Biochemist: How does this 72-residue minibinder sit on its target, a C-methyltransferase domain-containing protein from Okeania?

Starting design: QELPEGFFAVSARLVKRPGRPLEVHLVLLDPDGELSEQVIRFPNASLREARDRLREYMRPVRDFHRDFLGDR

Target: MGAVPATTSAKEESKIISEVENIGDGAVKFNHLFNQLINKWQQKFDEITKKHQKVVVWGAGSKGVTFLTLFKKYNDIEYVVDLNSRKQGMYIGGAGQKIVSPEFLKDYQPEIIIIMNPIYEQEIRQLTYHLGLKSEFILV

This is the structural model for those sequences.
């Protein structure tokens, strides 16, 4: 622990500079992983489009909003399911997807349900089984 | 400054050169799904201020990593 001048000690400044440089190094790894994720989902959406399958996202939290925004150009997803009644009837940012209750799916009959929060997988499977759905599930 | 509502930083790159302002190069995803690049400079900021501002901009990248990339 060295002496502290009026603003910042030389040892503290060196530590801060190192922290800043380390932040920059992490961004390169992020870019590679991000691009891998983008490519994976672009291929999945291409397959879905070829098969004319209906898809919904389950979960209108921040992860779901980010996912829908990120892949907006690559799919025709119209609906997001959320159990929170205060969200139902609202839309994802701008002229985005409509937030609906699980009961809406009885009429919509999606072939694919993308689950944003895997911890809820079993609850979602049980609820959709009760609704009479035969959807395929993809976890994110 | 703060990102506009509905915008998402999907990539960030730090550029630091001796004697020059810290730059952050962002790739932003807008609500229409379009990507754009923005460079933010921190002139006259102290080292501590620049670090704190950089951490603020990196929060969306960190949150994306947690949500979509796991521990990879």

Structural biologist: Its helix lies across the target. At one end, binder R48 forms a salt bridge with target E12, while R51 and R55 pair with target E19. At the other, binder F64, F68 and L69 meet a largely hydrophobic target surface including F30, F34 and L37. All structures and outcomes here are computed; none of these binders has been made or measured.

Biochemist: What do the binder mutations E34→Q and L47→N do?

Structural biologist: Predicted binding is about the same. Position 34 has no lasting contact either way, and N47 gives up leucine's packing against target E13 and I16. The binder shifts and loses salt bridges, but its A12 gains a backbone hydrogen bond with target E21, perhaps compensating. The start remains the parent sequence.

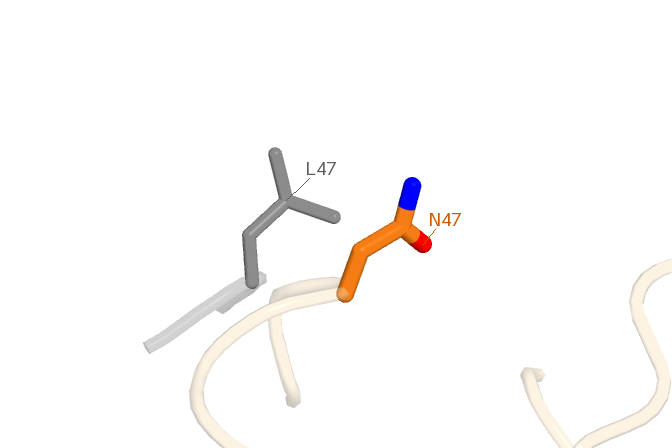
L47→N, with the old side chain gray and the new orange; target residues, blue in other close-ups, are too distant to appear. In every panel, a dashed line is a polar contact in that particular model; the text counts only contacts that most of the models share.

Biochemist: And S11→V with E34→D?

Structural biologist: This is a comparable predicted binder, so neither mutation stays. The binder moves, but V11 only grazes target V20, N22 and A27, and position 34 still finds no steady partner.

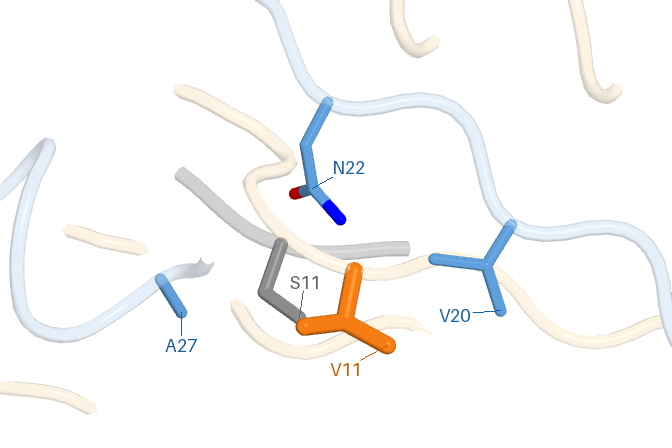
S11→V beside target V20, N22 and A27.

Biochemist: What about S11→Y with L54→I?

Structural biologist: Expected binding hardly changes, and the parent sequence stands. Y11 rests against target G24 and A27, while position 54 trades target V20 for I23. Lost helix contacts with target E12, E13 and I16 may offset the new packing.

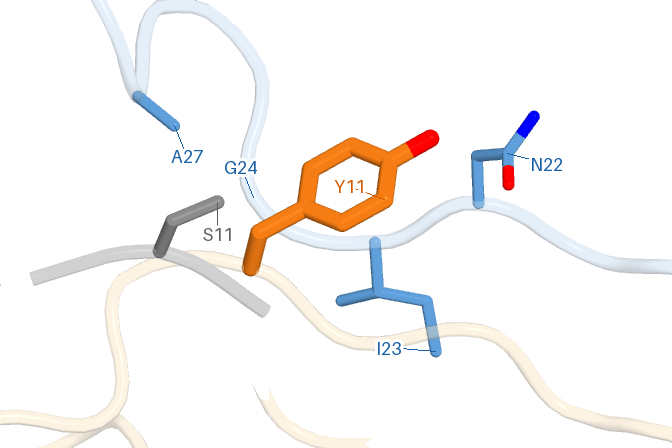
S11→Y with target N22, I23, G24 and A27.

Biochemist: How does R48→Y with F68→D fare?

Structural biologist: It is a poorer predicted binder and cannot be placed reliably. R48 pairs with target E12 in the parent sequence, and F68 nestles among target L37, K63, T66, F67 and V140. A small, charged aspartate probably suits that mostly nonpolar pocket badly, though either mutation could contribute.

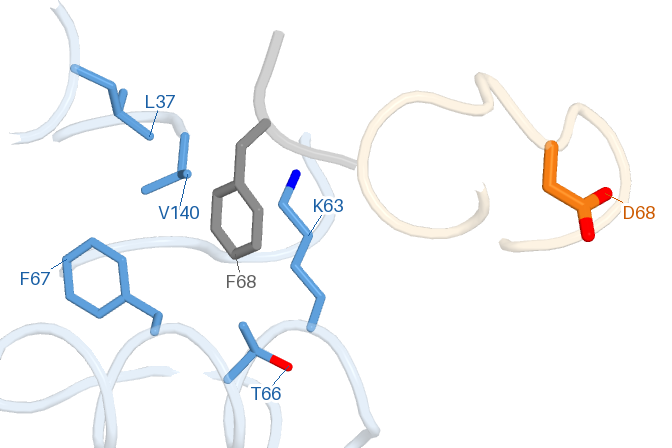
F68→D overlaid on the parent pose, among target L37, K63, T66, F67 and V140.

Biochemist: What happens with V61→A and D67→E?

Structural biologist: The design is a better predicted binder and becomes the parent sequence. Alanine packs against target F30 as valine does, and E67 keeps the packing and backbone hydrogen bond to target K63. These unchanged contacts don't explain the gain or show which mutation supplies it.

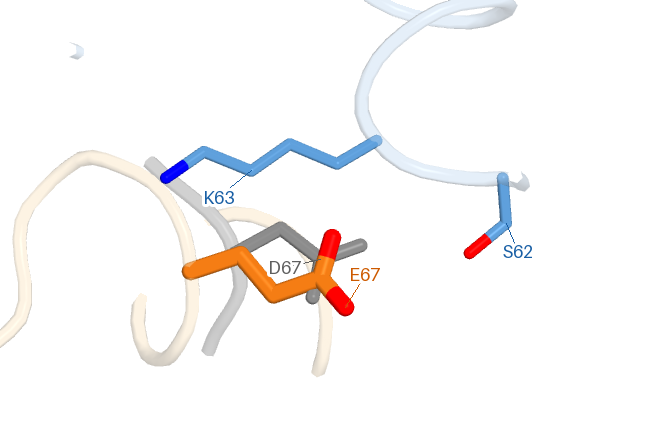
D67→E near target S62 and K63.

Biochemist: And D30→W with F68→L?

Structural biologist: That is expected to be a much weaker binder, with no dependable placement. Bulky tryptophan replaces an aspartate that just brushes target F34, while leucine removes the aromatic ring from the pocket. Crowding and poorer filling are both plausible.

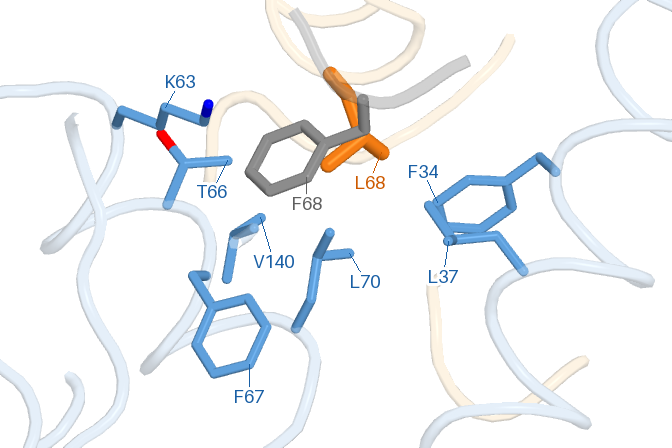
F68→L amid target F34, L37, K63, T66, F67, L70 and V140.

Biochemist: What if F68→L comes with S11→G instead?

Structural biologist: It is a poorer predicted binder than the parent sequence. L68 retains target L37, K63 and T66 but misses F67 and V140, suggesting that leucine underfills the pocket. Position 11 stays marginal. The binder shifts and gains backbone hydrogen bonds to target E21 and I23, apparently without making up the loss.

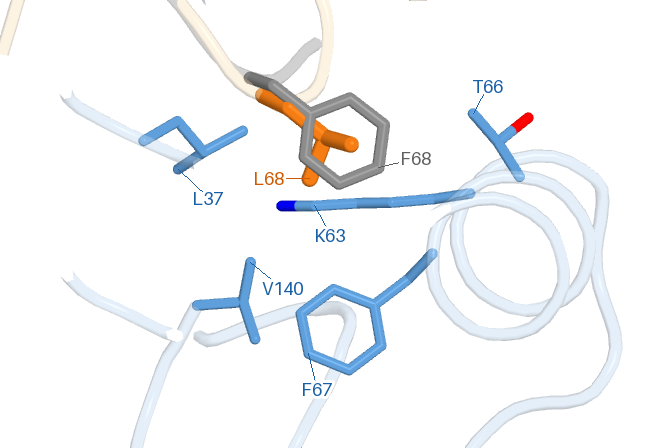
F68→L with target L37, K63, T66, F67 and V140.

Biochemist: How about S11→P and H65→E?

Structural biologist: Predicted binding is similar, so neither is kept. P11 leans on target A27, and E65 packs against target F30 as histidine does. The binder slides, its D32 exchanging target K73 for K72 while its E34 takes up K73.

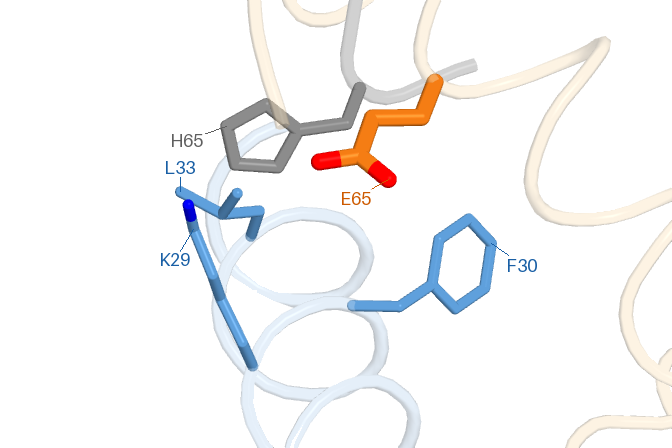
H65→E beside target K29, F30 and L33.

Biochemist: What comes of L29→V with F64→L?

Structural biologist: The result is a far poorer predicted binder, whose placement is uncertain. In the parent sequence, both residues touch target F30 and F34, and F64 also reaches target L37, T66 and L70. Shrinking both probably loosens this hydrophobic cluster.

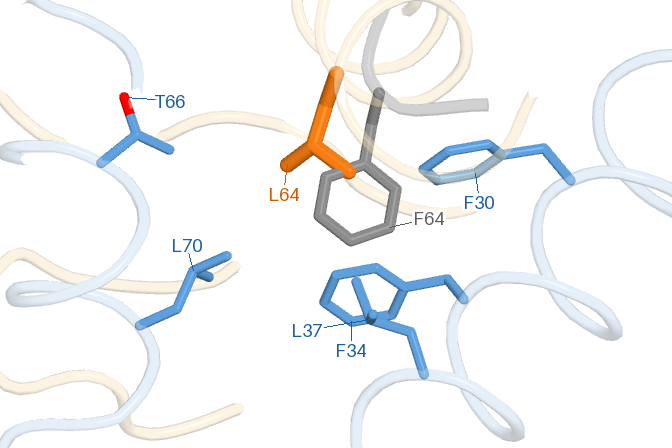
F64→L among target F30, F34, L37, T66 and L70.

Biochemist: And L14→F with R48→Y?

Structural biologist: It is expected to bind about equally well, leaving the parent sequence in place. F14 keeps target V20 and adds I17, while Y48 exchanges the salt bridge to target E12 for packing against I16. Binder L54 loses target I23, so gains and losses may cancel.

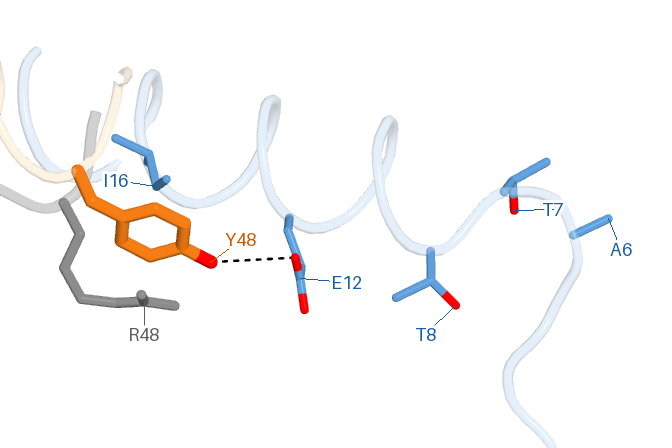
R48→Y near target A6, T7, T8, E12 and I16.

Biochemist: What do L14→A and F64→V do?

Structural biologist: Together they give a poorer predicted binder. A14 still touches target V20, but V64 no longer reaches target L37 or T66, and binder F8 and L29 lose target F30. This again suggests that position 64 needs bulk, though its effect is not isolated.

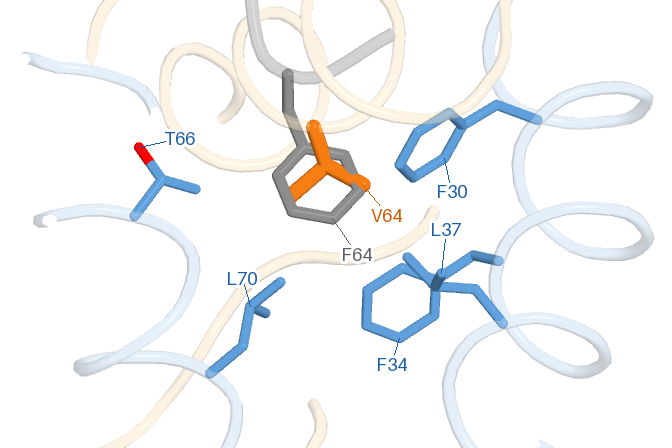
F64→V with target F30, F34, L37, T66 and L70.

Biochemist: How about R48→Y with L54→Y?

Structural biologist: This is expected to be a much stronger binder, and both mutations enter the parent sequence. Where L54 packs against target V20 and I23, Y54 lies against target E21 and hydrogen-bonds to it, which leucine's side chain cannot do. Y48 has no lasting contact, hinting that Y54 matters more. The binder repositions, pairing the backbones of its V10 and A12 with target I23 and E21, like neighbouring strands in a sheet.

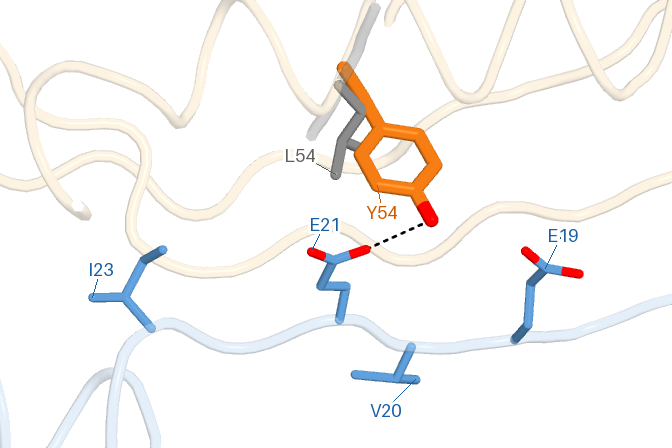
L54→Y beside target E19, V20, E21 and I23.

Biochemist: And V10→K with S11→D?

Structural biologist: That design is a far poorer predicted binder, with no trustworthy bound structure. In the parent sequence, V10 packs against target A27 and F30, and S11 hydrogen-bonds to target N22. Burying new charges there could disrupt the strand pairing.

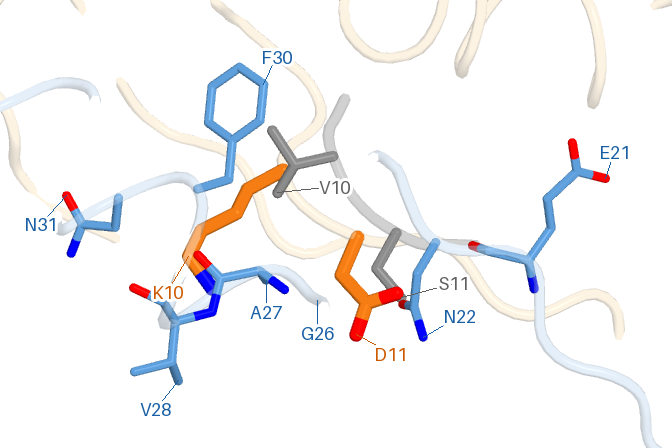
V10→K and S11→D overlaid on the parent pose, near target residues including E21, N22, A27 and F30.

Biochemist: What about V10→K with F68→R?

Structural biologist: It too is expected to be a much weaker binder, and its position is unresolved. Both mutations put long, charged side chains at hydrophobic contacts, where shedding water is probably costly.

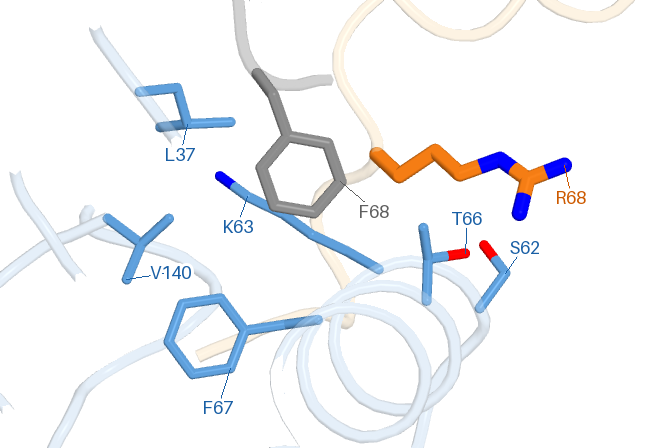
F68→R overlaid on the parent pose, with target L37, S62, K63, T66, F67 and V140.

Biochemist: What happens with Y48→R and E67→N?

Structural biologist: This is a better predicted binder and takes over as the parent sequence. The restored R48, like tyrosine, has no steady partner, and N67 preserves the backbone hydrogen bond and packing with target K63. The binder becomes more positive, but the contacts offer no explanation for the gain.

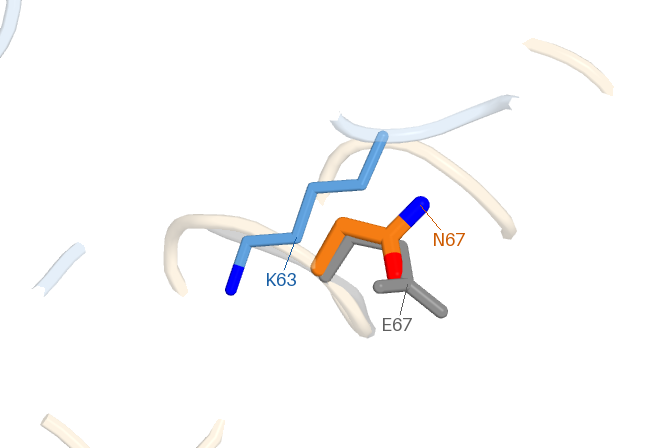
E67→N beside target K63.

Biochemist: And L14→T with P31→L?

Structural biologist: The design is expected to be a far weaker binder. T14 keeps its backbone hydrogen bond with target E19 but loses leucine's packing there, and binder Y54 loses its hydrogen bond to target E21. Position 31 only skims target F34 either way, though removing proline might loosen the binder's loop.

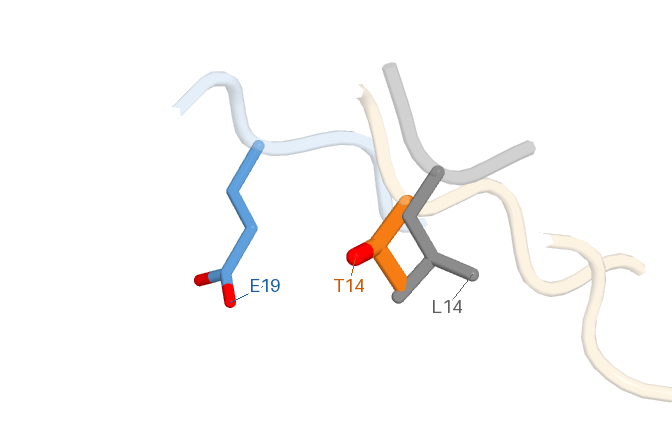
L14→T next to target E19.

Biochemist: How does G33→Q with R51→K fare?

Structural biologist: It is a poorer predicted binder. Glycine's backbone hydrogen bond to target N35 gives way to one with N31, and Q33 also engages target F34 and N35. K51 keeps the salt bridge to target E19, but both it and binder L14 lack their former packing there. That loss, or giving up glycine's flexibility, may outweigh the added contacts.

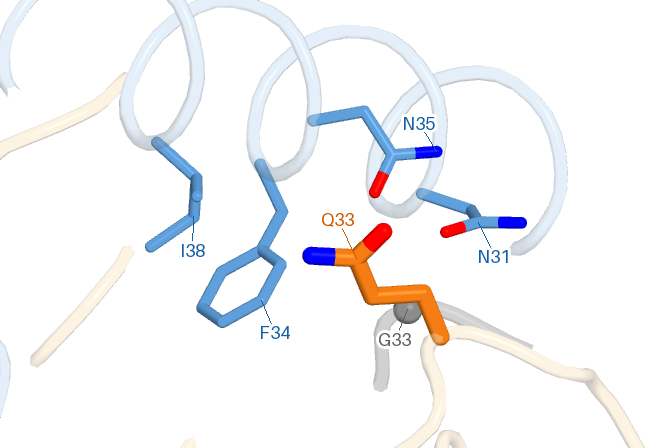
G33→Q with target N31, F34, N35 and I38.

Biochemist: Which design is best overall?

Structural biologist: The one carrying L54→Y, V61→A and D67→N, with R48 restored. It is a far better predicted binder than the start, and its interface is confidently modelled.

Final design: QELPEGFFAVSARLVKRPGRPLEVHLVLLDPDGELSEQVIRFPNASLREARDRYREYMRPARDFHRNFLGDR

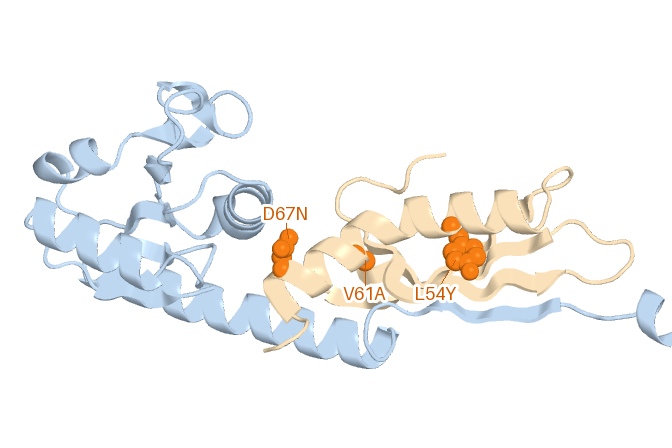
The final complex, with the target pale blue, the binder pale orange and side chains that differ from the start as orange spheres.

Biochemist: So what does this target want from a binder?

Structural biologist: The predictions favor a hydrophobic anchor beside a paired strand. Binder F64 and F68 supply large aromatic rings for the surface around target F34, L37, F67 and L70, supported by binder L29 and L69. Binder V10, A12, L14 and K16 make backbone hydrogen bonds along target I17 to I23, with nonpolar side chains favored at binder positions 10 and 14.

Target E19 and E21 suit hydrogen-bond donors and positive charge, provided by binder Y54, R51, R55 and R62. Alanine suffices at binder position 61, and asparagine fits at 67, where the hydrogen bond comes from the backbone.

The predictions disfavor smaller side chains at binder positions 64 and 68, and charge at 10 or 68. Because the mutations come in pairs, these preferences for single positions remain inferences.